An arginine on a helix of the target, a YCII-related domain-containing protein from the Terrabacteria group, stands out in a site otherwise rich in acidic residues. A second arginine sits beside it, and a 76-residue helical minibinder lies across the pair. All structures and binding outcomes described here are computed predictions, not laboratory measurements.

Target sequence: MALFIVQLRFTDNERRLRVRPKHREYLASLHAAGKLVTAGPWVDDTGALLIYNVADEAELRRLLADDPYTPEDVYEIAELREWRPLFPLSAAGTSSPPSPSSGNAPSPAGQ

Starting binder: SNFEKYFSEKELEEIFRLSKERVIKRKVSEDNIKIVAEANVFEYAKEKGRDLKKIDPAAGAIAAYLARELAKDLAQ

Predicted structure:
Amino acid sequence: MALFIVQLRFTDNERRLRVRPKHREYLASLHAAGKLVTAGPWVDDTGALLIYNVADEAELRRLLADDPYTPEDVYEIAELREWRPLFPLSAAGTSSPPSPSSGNAPSPAGQ
Amino acid sequence: SNFEKYFSEKELEEIFRLSKERVIKRKVSEDNIKIVAEANVFEYAKEKGRDLKKIDPAAGAIAAYLARELAKDLAQ
Repeated sequence: MALFIVQLRFTDNERRLRVRPKHREYLASLHAAGKLVTAGPWVDDTGALLIYNVADEAELRRLLADDPYTPEDVYEIAELREWRPLFPLSAAGTSSPPSPSSGNAPSPAGQ
Repeated sequence: SNFEKYFSEKELEEIFRLSKERVIKRKVSEDNIKIVAEANVFEYAKEKGRDLKKIDPAAGAIAAYLARELAKDLAQ
């Protein structure tokens, strides 16, 4: 398995916002399948970061091509790179349980 | 084109055919044909057992070439 970061630059907000519900549905399906670690727009909404967990770059590019945003011409790929995290990835953000009295707080999901 | 060290002429024709099918079925805008073509370049290379990291430097240029040829073909 390989981890990739993808950064998008948005190019048409009206079309993007119109298709965004389908795009977010698609991302949720990838996240549920373990193919997407996390995703979200920059705080100024000019683009997004996505982190994929896939077999290889062929799968990554297939998932990008299948994104509902792609037929709508609403983004450019600003960056696409294989990535090596310094710390373990976890959907729940759990720390090692040192004892039951600590480490009970879940990590917040970011968007 | 000078992509023969990556794909033969017949292989490029097959990737072109696969990309055209997908562009038509998904009604991909002309500006995003390259994204579809690049995905098909990588998928074809994977199916042929190629080292994807060795095609990575050329894949964008090959996809851009295929996208230009597809745009011409679809305009007829």

That arginine is target Arg62, and its neighbour is Arg61. The binder's second helix runs over both, reaching target Asp56, Glu57 and Ala58 at one end and Ala65, Thr70 and Tyr75 at the other. From the binder's first helix, Arg22 and Arg26 form salt bridges with target Asp66. Each variant is made from the incumbent, the best design so far, and compared with it. Edits carry forward only when their variant becomes the incumbent.

## Variant 1: N32H and A39W

Binder Asn32, in the loop before helix 2, touches target Thr70 and Asp73 and hydrogen-bonds to the Thr70 backbone. Ala39, on binder helix 2, rests against target Arg61 and Arg62. With histidine and tryptophan in their places, the variant scores below the start and has no reliable bound structure. Tryptophan may crowd the arginines, but the edits' effects cannot be separated.

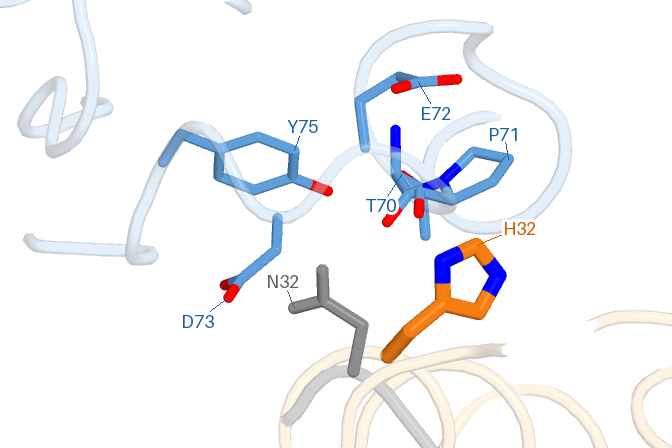
N32H, overlaid on the earlier design's pose near target Thr70, Asp73 and Tyr75, with the old side chain gray, the new one orange and target residues blue. Dashes in these pictures mark polar contacts in a single prediction; the text goes by what most predictions agree on, which may be fewer bonds.

## Variant 2: D31R

The binder's loop residue Asp31 lies against target Asp73, putting like charges together. Arginine here makes the design more likely to bind, by the model, and D31R is carried forward. Arg31 forms a salt bridge with Asp73, which binder Ser29 now touches too. Relief of charge repulsion is the likely benefit.

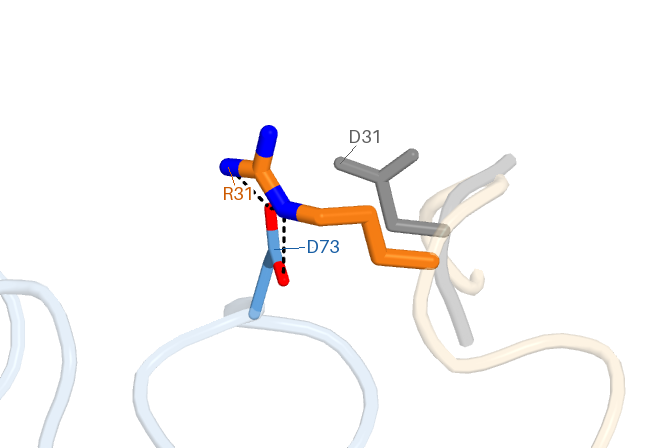
D31R beside target Asp73.

## Variant 3: D56R

The binder's own Asp56, on helix 3, sits close to target Glu57. When it becomes arginine, predicted affinity rises sharply, giving a new incumbent. Arg56 forms a salt bridge with Glu57, although it also approaches the positive target Arg61. Elsewhere, binder Arg26 and Ser29 gain hydrogen bonds to the target backbone at Asp67 and Pro71. Turning repulsion into attraction probably explains much of the gain.

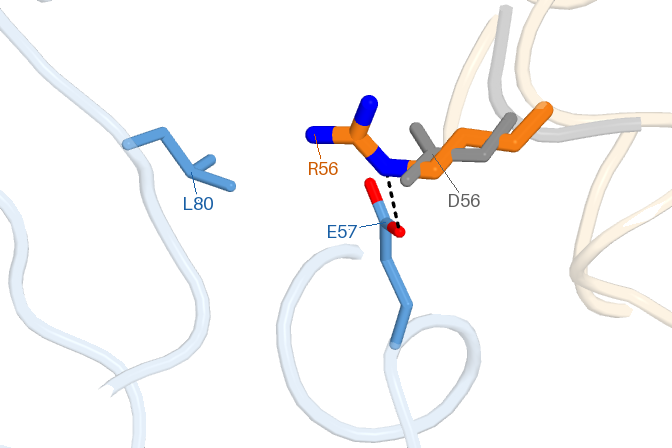
D56R with target Glu57 and Leu80.

## Variant 4: F42H

Phe42, on binder helix 2, lies across target Glu57, Ala58 and Arg61. The histidine variant scores below the incumbent. His42 keeps those neighbours and adds a hydrogen bond to Arg61, while binder Arg26 loses some of its contacts. The added bond apparently does not make up for a smaller, more polar ring.

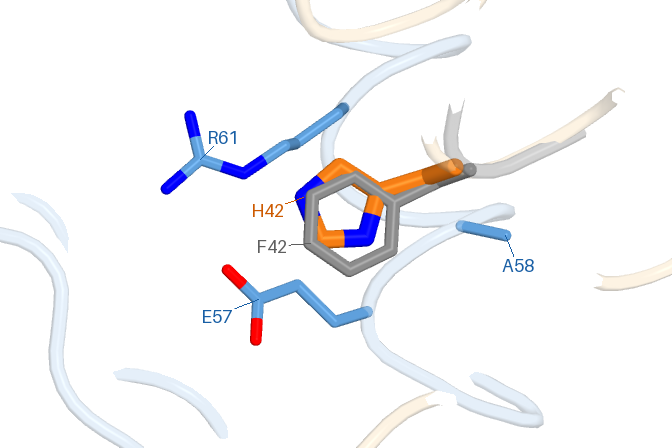
F42H against target Glu57, Ala58 and Arg61.

## Variant 5: E43K

This edit reverses the charge of binder Glu43, the helix 2 salt-bridge partner of target Arg62. Predicted affinity falls steeply. Lys43 only grazes target Ala58, and binder Ala39 and Asn40 lose contact with Arg62 as well. The glutamate may help hold that arginine where its other partners can reach it.

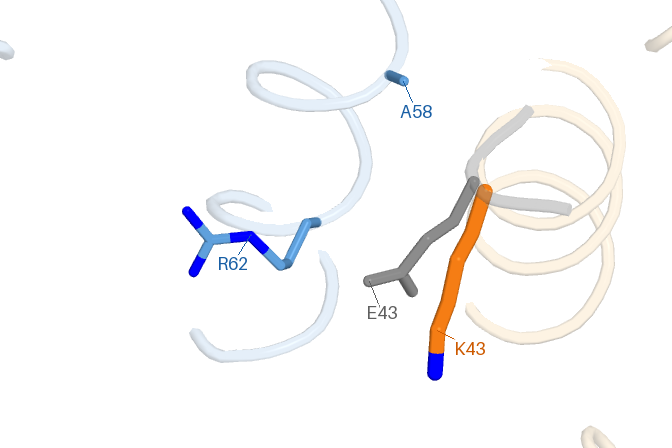
E43K near target Ala58 and Arg62.

## Variant 6: R31K and N40T

Binder Arg31 pairs with target Asp73, and Asn40, on binder helix 2, hydrogen-bonds to target Arg62. Changed to lysine and threonine, they leave the design much less likely to bind, by the model. Lys31 touches Asp73 without a salt bridge, and Thr40 makes no lasting contact with the target. This variant alone cannot say which edit is responsible.

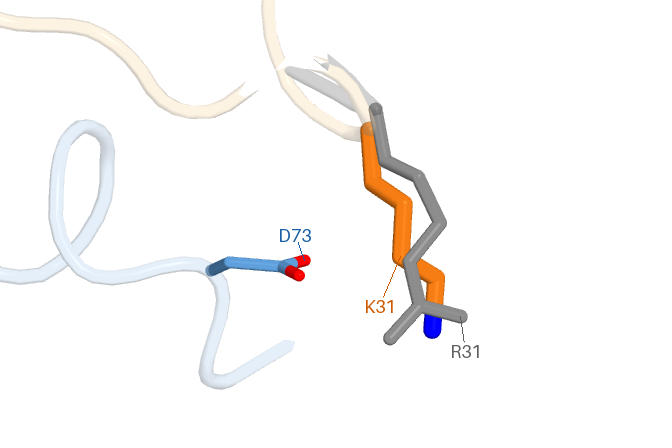
R31K beside target Asp73.

## Variant 7: F42R

Arginine replaces binder Phe42, the ring covering target Glu57, Ala58 and Arg61. The variant scores far below the incumbent, and the model cannot place it on the target with confidence. Although Glu57 offers an opposite charge, losing the ring and bringing a positive group beside Arg61 plausibly cost more.

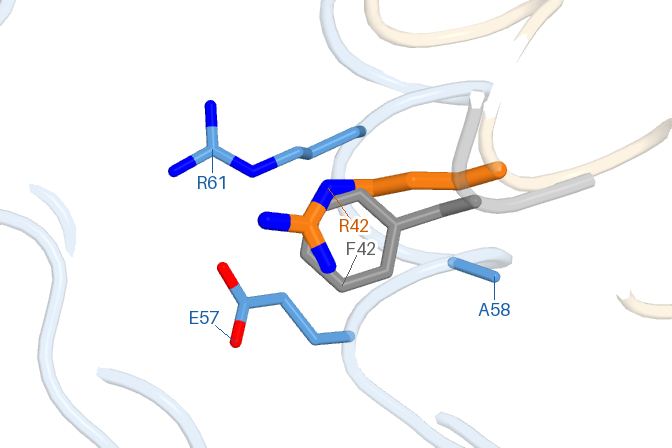
F42R with target Glu57, Ala58 and Arg61.

## Variant 8: E38F and K46I

On binder helix 2, Glu38 forms a salt bridge with target Arg61, while Lys46 forms one with target Asp56 and touches Ala58. With phenylalanine and isoleucine substituted, predicted affinity falls a long way. No dependable pose emerges. Neither hydrophobic side chain can form an ion pair, which suggests a cause without dividing the blame.

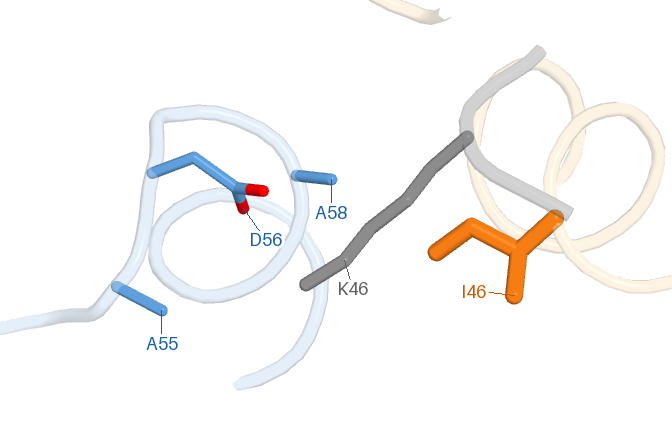
K46I near target Ala55, Asp56 and Ala58.

## Variant 9: R31N and L70I

Asparagine replaces binder Arg31, the partner of target Asp73, and isoleucine replaces binder Leu70, a helix 3 residue with no persistent target contact. The variant scores above the incumbent and takes its place. Asn31 hydrogen-bonds to Asp73, Ile70 stays off the interface, and binder Glu43 regains its packing against target Arg62. A salt bridge at position 31 thus seems dispensable, though either edit could supply the gain.

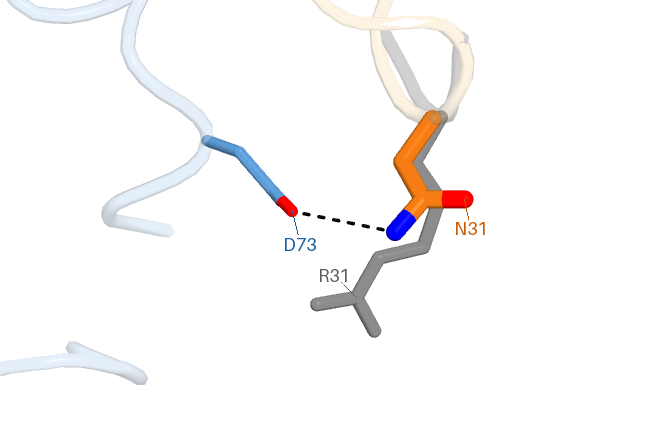
R31N beside target Asp73.

## Variant 10: N40V

Binder Asn40, hydrogen-bonded to target Arg62, becomes valine. By the model, this design is far less likely to bind. Val40 does not engage the target, and binder Arg22 loses its salt bridge to target Asp66 as Arg26 gains one. Valine, like the threonine in variant 6, lacks the amide and branches at its beta carbon, a shape that helices accommodate poorly. Both features may contribute.

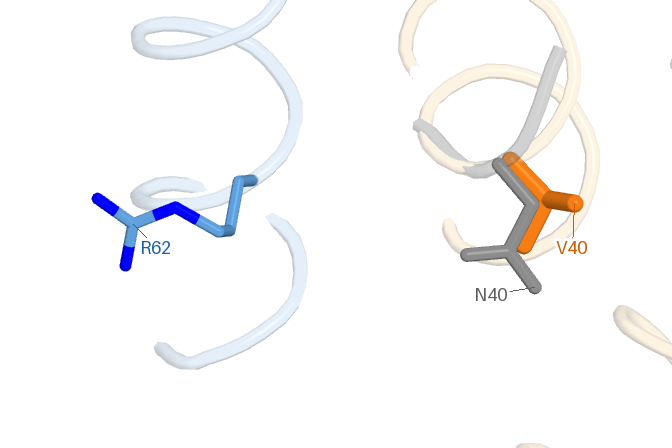
N40V near target Arg62.

## Variant 11: I33F

Ile33, on binder helix 2, has no regular contact with the target. Phenylalanine here leaves predicted affinity essentially unchanged, and the incumbent stays. Phe33 likewise makes no steady contact, which may explain the tolerance. Binder Ala39 and Asn40 lose touch with target Arg62 at no apparent cost, so the missing hydrogen bond may not fully explain N40V.

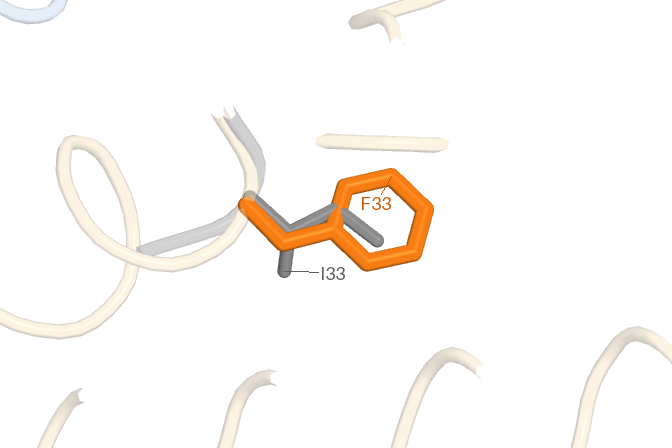
I33F, with no target residue near enough to be drawn.

## Variant 12: F42R

Binder Phe42, still against target Glu57, Ala58 and Arg61, again becomes arginine, now alongside Asn31 and Ile70. Predicted affinity falls heavily, and once more the bound arrangement is uncertain. The same result in both backgrounds supports the inference that this patch prefers a nonpolar ring.

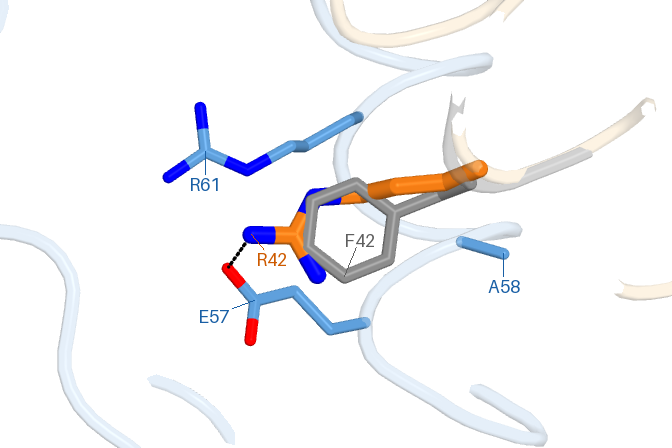
F42R near target Glu57, Ala58 and Arg61.

## Variant 13: E38Y and E43Q

Binder Glu38 and Glu43, paired with target Arg61 and Arg62 respectively, become tyrosine and glutamine. The result scores far below the incumbent. Tyr38 lies along Arg61 and hydrogen-bonds to it, but Gln43 only brushes target Ala58 and Arg62. Neutral polar groups seem poor substitutes for this pair of acids, though their separate shares are unknown.

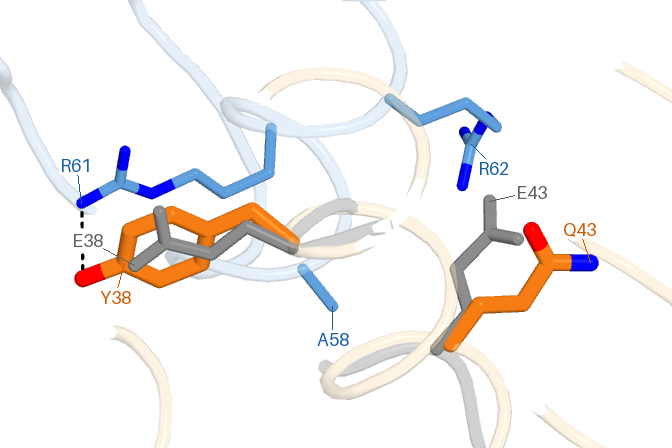
E38Y and E43Q with target Ala58, Arg61 and Arg62.

## Variant 14: R56K

Lysine replaces binder Arg56, which forms a salt bridge with target Glu57. The variant is about as likely to bind, by the model, and arginine is retained. Lys56 keeps both the bridge and the proximity to target Arg61, suggesting that charge matters more here than the group carrying it.

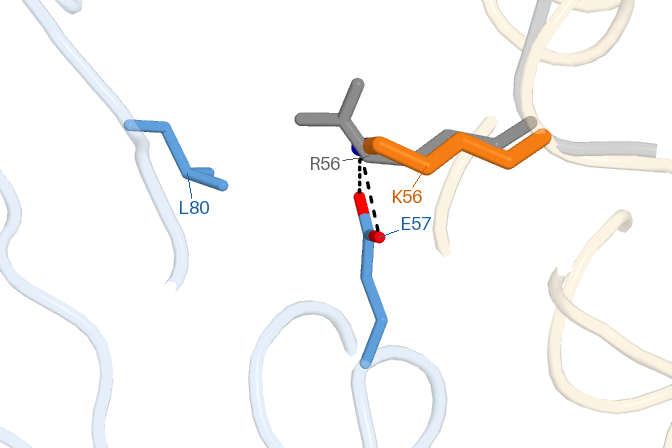
R56K with target Glu57 and Leu80.

## Variant 15: A39E

Binder Ala39, tucked against target Arg61 and Arg62, becomes glutamate. There is a large fall in predicted affinity. Glu39 touches the arginines and target Ala65 but forms no salt bridge. It also comes close to the negative target Asp66, which loses its pairing with binder Arg22. Repulsion and crowding are both plausible, and limited room would also fit the tryptophan in variant 1.

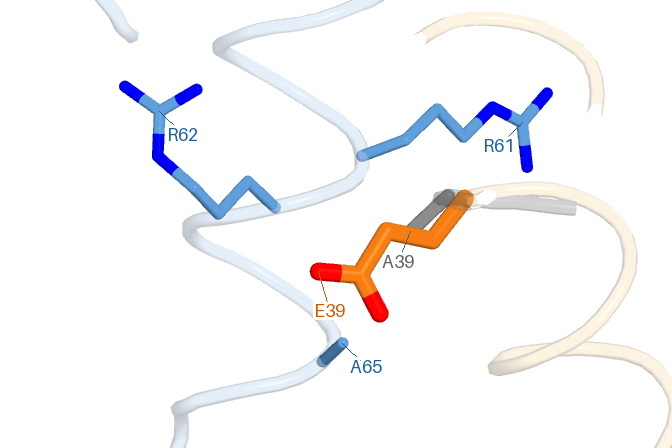
A39E among target Arg61, Arg62 and Ala65.

## Variant 16: N31K

Binder Asn31, hydrogen-bonded to target Asp73, becomes lysine. The variant scores level with the incumbent and is not adopted. Lys31 touches Asp73 without the hydrogen bond, so avoiding a negative charge seems to count for more than any particular bond. This tolerance also points to N40T as the likelier cause of the loss in variant 6.

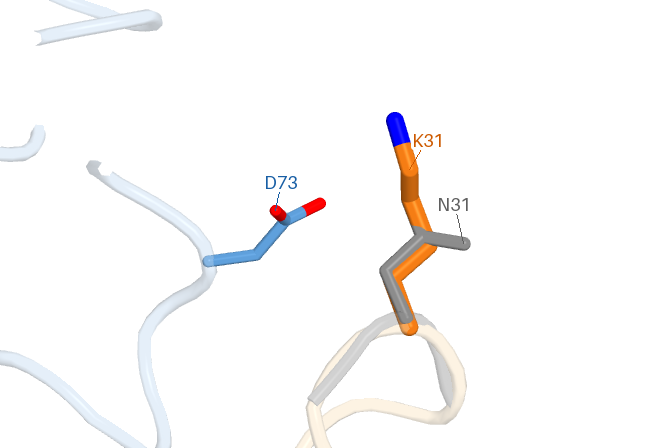
N31K beside target Asp73.

## Variant 17: K46I

Binder Lys46, which pairs with target Asp56 and touches Ala58, now changes to isoleucine alone. The design is much less likely to bind, by the model. Ile46 scarcely reaches either residue, and binder Ile35 and Ala39 lose some packing. The missing salt bridge is the probable cause. K46I could therefore account for variant 8, leaving the effect of E38F unknown.

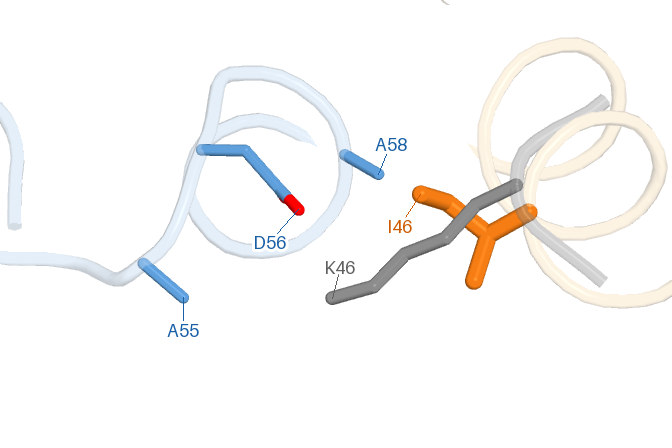
K46I with target Ala55, Asp56 and Ala58.

## Variant 18: N32K and L52D

Binder Asn32 hydrogen-bonds to the backbone of target Thr70, and Leu52, on binder helix 3, leans on target Asp56. With lysine and aspartate there, predicted affinity holds roughly steady, and neither edit is kept. Lys32 forms salt bridges with target Asp73 and Glu76 and hydrogen-bonds to the Tyr75 backbone. Asp52 bonds to the backbone of target Glu57 but sits near its negative charge. Gains and losses may cancel, or both edits may matter little.

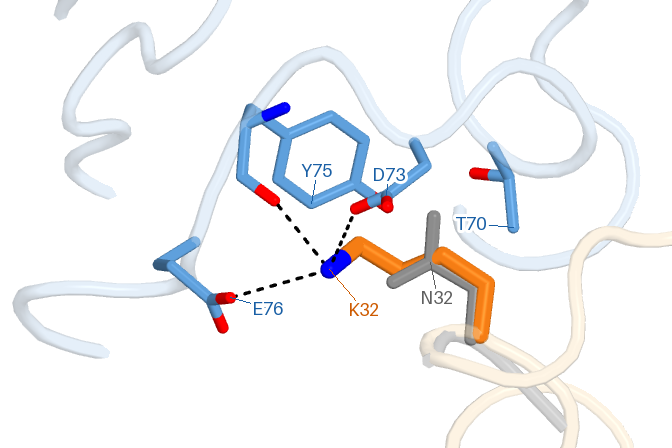
N32K among target Thr70, Asp73, Tyr75 and Glu76.

## Variant 19: K27F and I35Y

The binder's loop residue Lys27 just skims target Pro71, while Ile35, on binder helix 2, nestles among target Ala65, Thr70, Tyr75 and Ile77. With phenylalanine and tyrosine substituted, the variant scores far below the incumbent. Phe27 remains peripheral. Tyr35 gains a hydrogen bond to the Ile77 backbone but loses Ala65. A poor fit of this larger side chain is the likelier cause, though it is not tested alone.

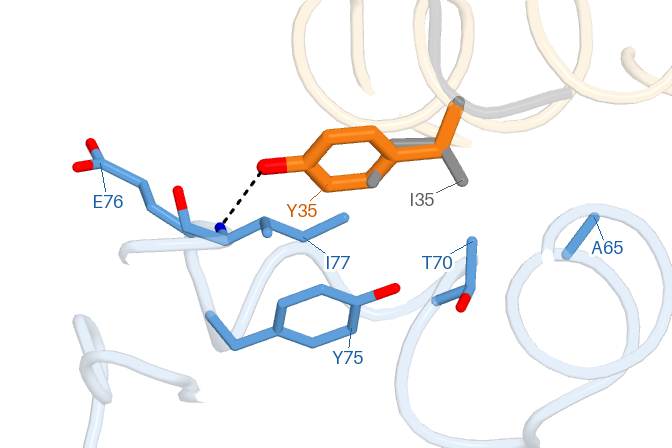
I35Y among target Ala65, Thr70, Tyr75 and Ile77.

## The final design and the target's preferences

The best design is variant 9, which differs from the start by D31N, D56R and L70I. It scores far above the start, and its interface is predicted with confidence.

Final binder: SNFEKYFSEKELEEIFRLSKERVIKRKVSENNIKIVAEANVFEYAKEKGRDLKKIRPAAGAIAAYLAREIAKDLAQ

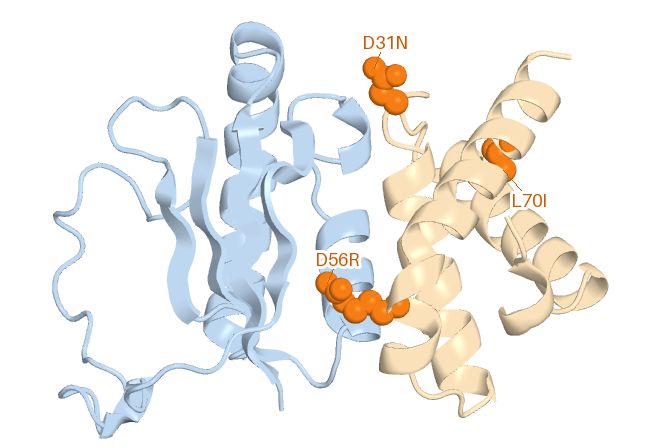
The whole final complex, with the target pale blue, the binder pale orange and the side chains that differ from the start as orange spheres.

The predictions favor a binder whose charges complement the target's, position by position. Binder helix 2 carries most of the interface, with an acid at 43 for target Arg62 and lysine at 46 for target Asp56. Helix 3 adds arginine or lysine at 56 for target Glu57. Around these charges, the preferred binder residues are a small alanine at 39, asparagine at 40 and phenylalanine at 42. Binder Glu38, facing target Arg61, and Ile35, in the patch around target Tyr75, also look worth keeping, although each is changed only alongside another edit. Binder Arg22 and Arg26 engage target Asp66 and the nearby backbone but remain untested.

The binder's loop appears more forgiving, accepting asparagine, arginine or lysine at 31. The predictions disfavor acids at binder positions 31, 39 and 56, a positive charge at 43, histidine or arginine at 42, a beta-branched residue at 40, and a hydrophobic replacement such as isoleucine for Lys46.